Client: The target is a DUF3263 domain-containing protein from Actinomycetes.

Target sequence: MGELTDIEKAILDFENRGWWKYAGAKEGAIFVELGMSSTRYYQRLNVLIEKPEALAYQPMLVRRLQRQRAARRQRRSTHRLSTSP

Starting binder: PGSEDYLSEEEEKKFDKDLDKLFAKIAKAAGNPDKYYKAFDVYADILDFAQDLPGIKESDLKDKFEKIREILAAQ

The two are predicted to dock like this:
Amino acid sequence: MGELTDIEKAILDFENRGWWKYAGAKEGAIFVELGMSSTRYYQRLNVLIEKPEALAYQPMLVRRLQRQRAARRQRRSTHRLSTSP
Amino acid sequence: PGSEDYLSEEEEKKFDKDLDKLFAKIAKAAGNPDKYYKAFDVYADILDFAQDLPGIKESDLKDKFEKIREILAAQ
Repeated sequence: MGELTDIEKAILDFENRGWWKYAGAKEGAIFVELGMSSTRYYQRLNVLIEKPEALAYQPMLVRRLQRQRAARRQRRSTHRLSTSP
Repeated sequence: PGSEDYLSEEEEKKFDKDLDKLFAKIAKAAGNPDKYYKAFDVYADILDFAQDLPGIKESDLKDKFEKIREILAAQ
């Protein structure tokens, strides 16, 4: 039943712009457009993608970000006991 | 059991500022996509790690900060 704030929507809209070609420009634009540091932006984004409201707002973006985060966590925990190949 | 492993409020503020400085260096490496994405991946891992664990140990964070610096300094 929760609602996204205006800044939370702005963060998701900003991330959804497909910055893959313009990675260097993204960091400057975060500050200029959102008025926050890159660290604060990504910290808030990490919290946001776990909210049901964010999934409802931009489902494809949020699911992609969740998969990327899960992949990083899996790499950290895939050092299993490998006793033989 | 004590909670001596938790970062203080001052240590958390310093941590955020150090991450901002590091990310600014990563952004300057954008002209080298391989270096940029390798460094960004470690940066994102630091943020996930800090969120996933109650009480962050300084030694764990320092290793990851050093890894980013090594990636950025390589050739």

Consultant: However plausible they look, the structures and binding effects here are computed predictions, not measurements.

Client: What does the binder swap Tyr36→Met do?

Consultant: Tyr36, in the binder's second helix, rests against target Ala23 and hydrogen-bonds to target Glu27. The mutant ranks lower than the start, and it cannot be placed reliably on the target. Methionine has neither the ring nor the hydroxyl, so it probably gives up both shape and polar contact. Tyrosine stays.

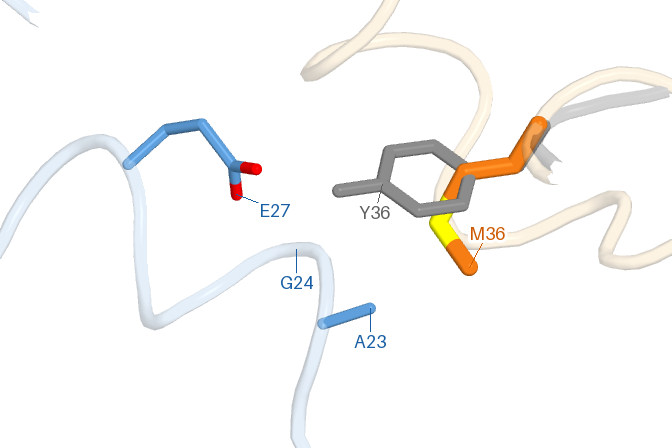
Tyr36→Met is overlaid on the earlier pose near target Ala23, Gly24 and Glu27, with the old side chain gray, the new one orange and target residues blue. Here and below, any dashes link polar atoms that lie close in one sampled model; the text goes by what most predictions agree on, which may be fewer bonds.

Client: And Ser3→Pro?

Consultant: Binder Ser3 lies in a loop with no lasting target contact. Predicted affinity increases, and the swap is carried forward. Proline also stays off the target, though binder Ala30 now meets target Ala23. A stiffer loop may help, but the contacts offer no direct explanation.

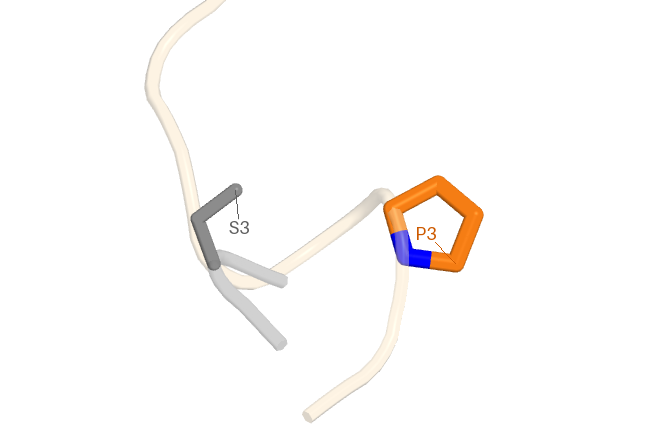
Ser3→Pro is shown with the old binder overlaid on the new pose and no target residue close enough to draw.

Client: With Pro3 in place, how does Asp41→Trp fare?

Consultant: Asp41, on the binder's second helix, lies against target Arg72 and forms a salt bridge with target Arg75. This mutant ranks lower than the best design so far. Tryptophan touches target Gln68, Ala71 and Arg72, but the added surface apparently does not repay the lost charge pairing.

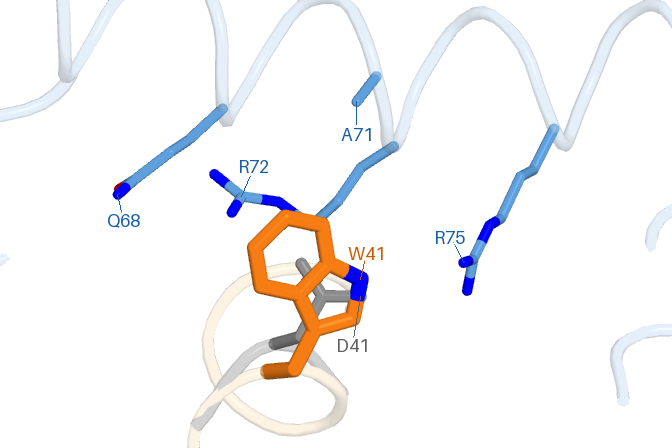
Asp41→Trp appears with target Gln68, Ala71, Arg72 and Arg75.

Client: What about Phe40→Val?

Consultant: Binder Phe40, in the same helix, sits against target Tyr42. Predicted affinity decreases sharply, and no dependable bound arrangement emerges. Valine is probably too short to replace the contact between aromatic rings, and its branched shape suits a helix less well.

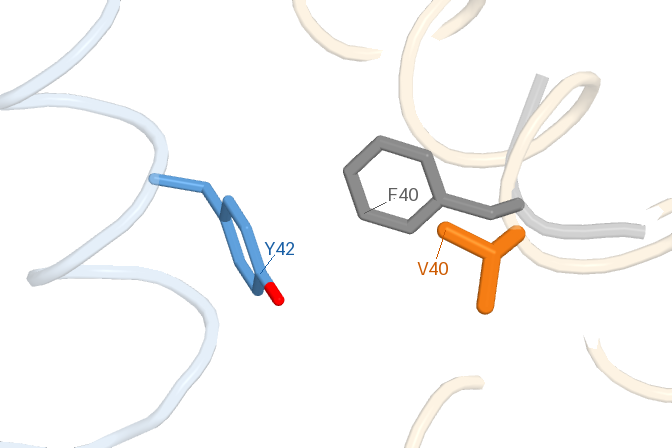
Phe40→Val is shown beside target Tyr42.

Client: How does Asp41→Tyr compare?

Consultant: The binder's aspartate again starts against target Arg72, paired with target Arg75. The swap is predicted to be deleterious. Tyrosine keeps the Arg72 contact but cannot form the salt bridge, which suggests, as tryptophan does, that charge matters more here than bulk.

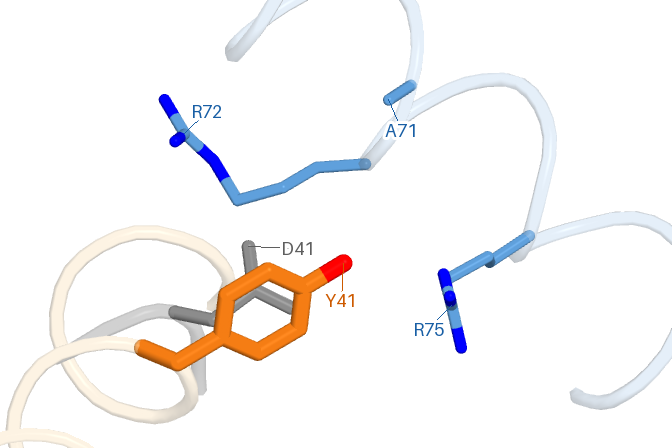
Asp41→Tyr appears with target Ala71, Arg72 and Arg75.

Client: What happens with Phe49→Glu?

Consultant: Phe49, farther along the binder's second helix, leans on target Arg76. The swap is predicted to be neutral and is not kept. Glutamate touches the same arginine without forming a salt bridge, while binder Lys64 now comes near that like charge. An acid beside an arginine seems to be no automatic gain.

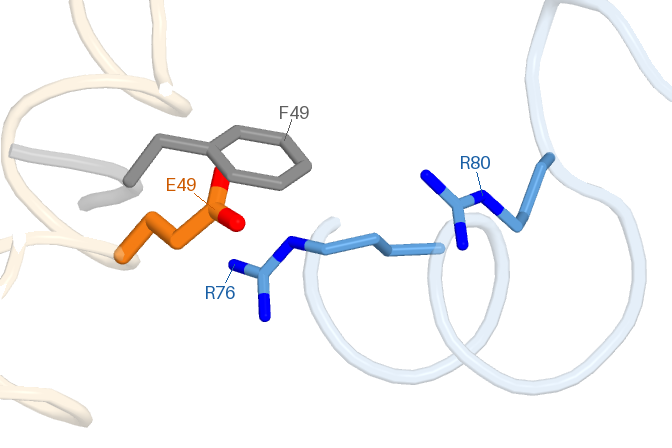
Phe49→Glu is drawn with target Arg76 and Arg80.

Client: And Tyr43→Arg?

Consultant: From the second helix, binder Tyr43 hydrogen-bonds to target Thr39 and presses against target Tyr42. The mutant ranks far lower, with its position on the target uncertain. Losing the ring probably matters, and a positive charge may be unwelcome on a helix facing so many target arginines.

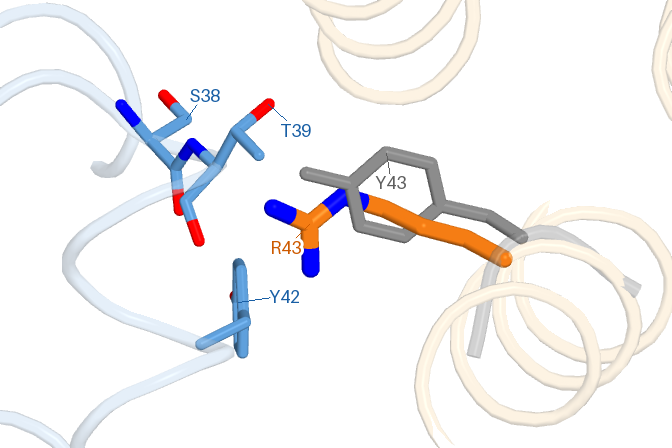
Tyr43→Arg is overlaid on the earlier pose beside target Ser38, Thr39 and Tyr42.

Client: What does Phe23→Met do?

Consultant: Phe23, in the binder's first helix, contacts target Glu27, Ser38 and Tyr42. Predicted affinity increases greatly, making this the best design so far. Methionine keeps the Glu27 and Ser38 contacts and lets go of Tyr42. A slimmer, flexible chain may fit more comfortably than a rigid ring, though the contacts alone do not explain so large a gain.

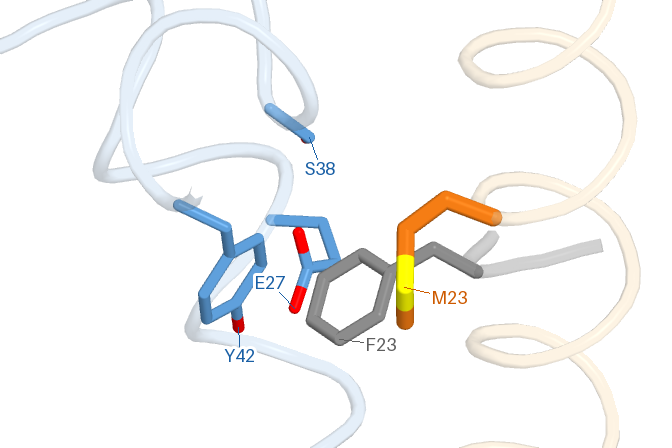
Phe23→Met is shown among target Glu27, Ser38 and Tyr42.

Client: Carrying Pro3 and Met23, what about Tyr36→Ile?

Consultant: In this design, binder Tyr36 rests on target Ala23. The swap is predicted to be strongly deleterious, and the binder has no trustworthy placement. Since neither methionine nor isoleucine substitutes well, the position seems to need more than hydrophobicity, perhaps tyrosine's flat ring or polar tip.

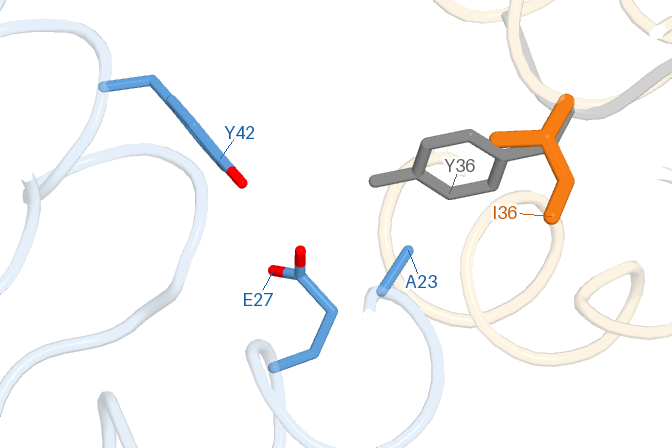
Tyr36→Ile is overlaid on the earlier pose with target Ala23, Glu27 and Tyr42.

Client: How about Asp41→Glu?

Consultant: Binder Asp41 still touches target Arg72 and pairs with target Arg75. Predicted affinity is essentially unchanged, so aspartate stays. Glutamate forms salt bridges with both arginines, but target Arg69 loses its packing against binder Asp48 and its salt bridge with binder Asp52. These changes may cancel. Either acid appears to serve here better than the aromatic replacements.

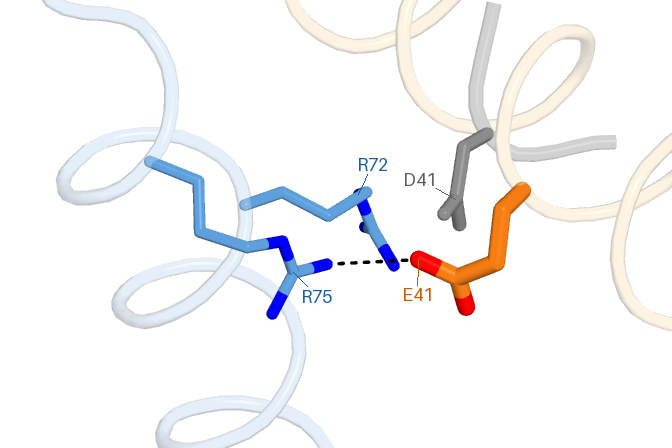
Asp41→Glu appears beside target Arg72 and Arg75.

Client: What is the effect of Asp45→Leu?

Consultant: Asp45, on the binder's second helix, makes a salt bridge with target Arg76. This mutant ranks far below the best design so far, and how it would sit on the target is unclear. Leucine probably leaves the arginine's charge less well compensated and puts a greasy group in a polar patch.

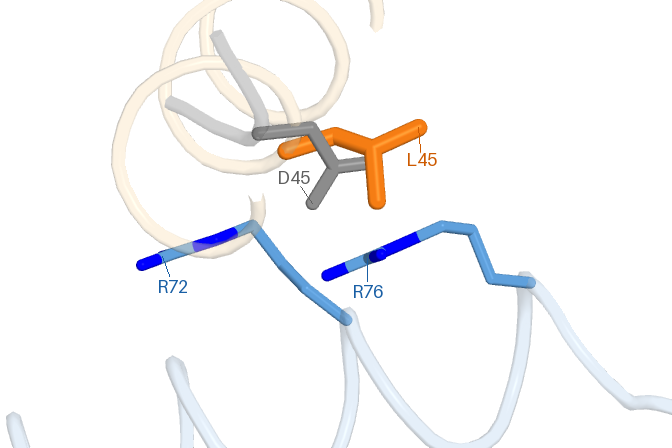
Asp45→Leu is overlaid on the earlier pose near target Arg72 and Arg76.

Client: And Lys14→Phe?

Consultant: Binder Lys14, in the first helix, has no consistent contact with the target. Predicted affinity decreases steeply. Phenylalanine makes no such contact either, while binder Asp16 trades its hydrogen bond to target Gln43 for a salt bridge with target Arg40. The helix may shift, but the cause of so large a loss remains uncertain.

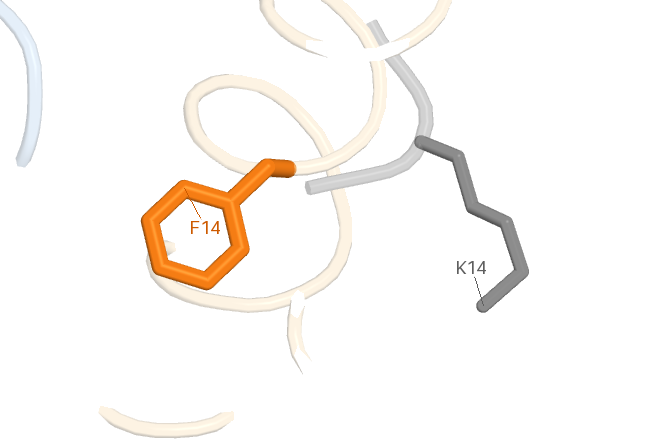
Lys14→Phe is shown with the old binder overlaid on the new pose and no target residue within drawing range.

Client: Where does Ala27→Ile land?

Consultant: Ala27, also in the binder's first helix, sits against target Glu27. The mutant ranks lower. Isoleucine keeps that contact, binder Tyr36 gains one with target Gly24, and binder Tyr43 hydrogen-bonds to the backbone of target Thr39. However, binder Gln51 loses its hydrogen bond to target Asn46. The extra bulk may tilt the binder at a cost to the far end of the interface.

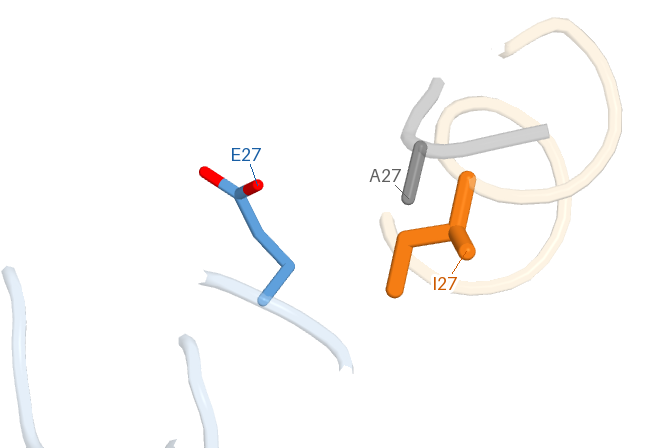
Ala27→Ile is drawn next to target Glu27.

Client: What about Phe40→Ser?

Consultant: Binder Phe40 still lies against target Tyr42. The swap is predicted to be highly deleterious and yields no reliable complex. Small polar serine and hydrophobic valine both fare badly, which points to the large ring as the likely requirement.

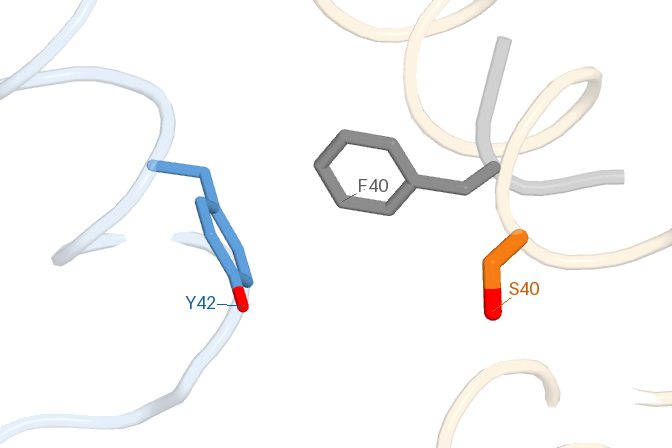
Phe40→Ser appears with target Tyr42.

Client: How does Lys64→Trp do?

Consultant: Lys64 belongs to the binder's third helix and makes no persistent target contact. The mutant ranks much lower. Tryptophan finds no stable partner on the target either, so the contacts do not explain this. A bulky ring might disturb the binder's own fold.

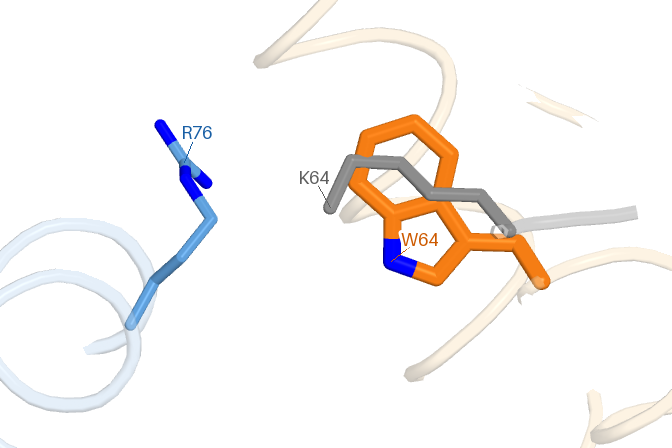
Lys64→Trp is shown with target Arg76.

Client: And Asp16→Pro?

Consultant: Binder Asp16 hydrogen-bonds from the first helix to target Gln43. There is a large decrease in predicted affinity. Proline loses that bond and only grazes target Thr39. Lacking a backbone amide hydrogen, it may also distort the helix, and this mutant cannot separate the two effects.

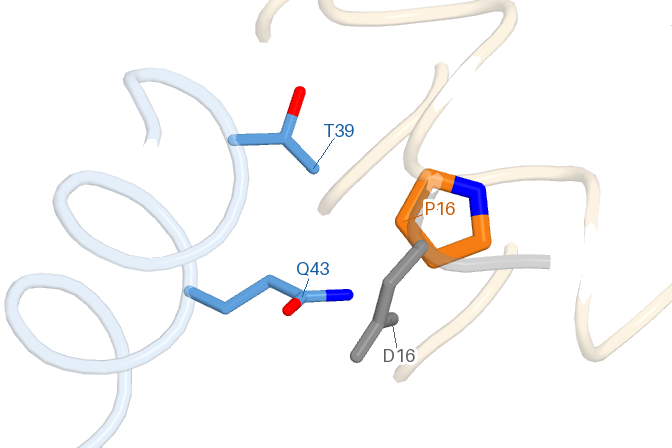
Asp16→Pro is drawn with target Thr39 and Gln43.

Client: What does Ala50→Gln do?

Consultant: Ala50, in the binder's second helix, has no regular contact with the target. The swap is predicted to be beneficial and is kept. Glutamine hydrogen-bonds to target Gln43, which binder Leu47 now touches too, and binder Asp16 settles against target Thr39. Binder Asp48 and Asp52 lose their salt bridges with target Arg69. The longer polar side chain probably reaches a partner that alanine cannot, with gains that outweigh those losses.

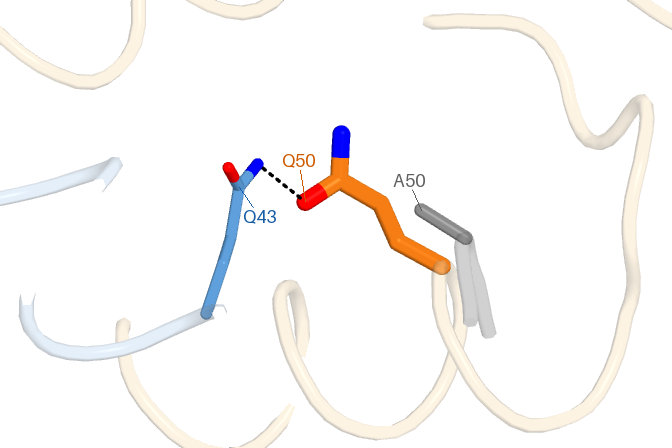
Ala50→Gln appears beside target Gln43.

Client: Which design is best overall?

Consultant: The one carrying Ser3→Pro + Phe23→Met + Ala50→Gln. It ranks far higher than the start, and its interface is predicted with confidence.

Final binder: PGPEDYLSEEEEKKFDKDLDKLMAKIAKAAGNPDKYYKAFDVYADILDFQQDLPGIKESDLKDKFEKIREILAAQ

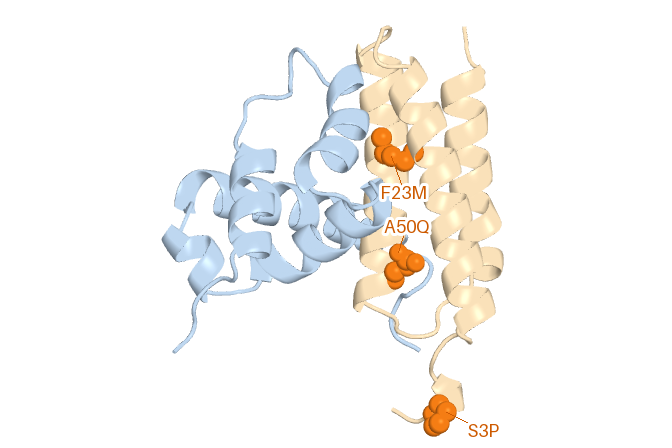
The whole final complex shows the target in pale blue and the binder in pale orange, with the side chains from Ser3→Pro + Phe23→Met + Ala50→Gln as orange spheres.

Client: So what does this target want from a binder?

Consultant: The predictions favor a second helix that offers aromatic rings followed by acids. Binder Phe40 and Tyr43, joined by Leu47, gather around target Tyr42, while binder Tyr36 reaches target Ala23 and Glu27. Binder Asp41, Asp45, Asp48 and Asp52 face the target's Arg72, Arg73, Arg75 and Arg76, with glutamate also acceptable at binder position 41. Binder Gln50 and Gln51 add hydrogen bonds, the former to target Gln43 and the latter to target Asn46 and Glu50.

On the binder's first helix, they favor flexible methionine at 23 and small alanine at 27, both against target Glu27. Binder Asp16 bonds to target Gln43, binder Leu19 rests on target Thr39, and binder Asp20 bonds to target Ser37 and Thr39. Binder positions 19, 20, 47, 48, 51 and 52 are never swapped, so their roles rest on modelled contacts alone.

The predictions argue against removing the binder's rings at 36, 40 and 43, replacing its acids at 41 and 45 with hydrophobic or aromatic side chains, or adding bulk at 27. Proline is favored in the loop at 3 but not in the helix at 16. They also disfavor large aromatics in place of binder Lys14 and Lys64, even though neither lysine holds on to the target.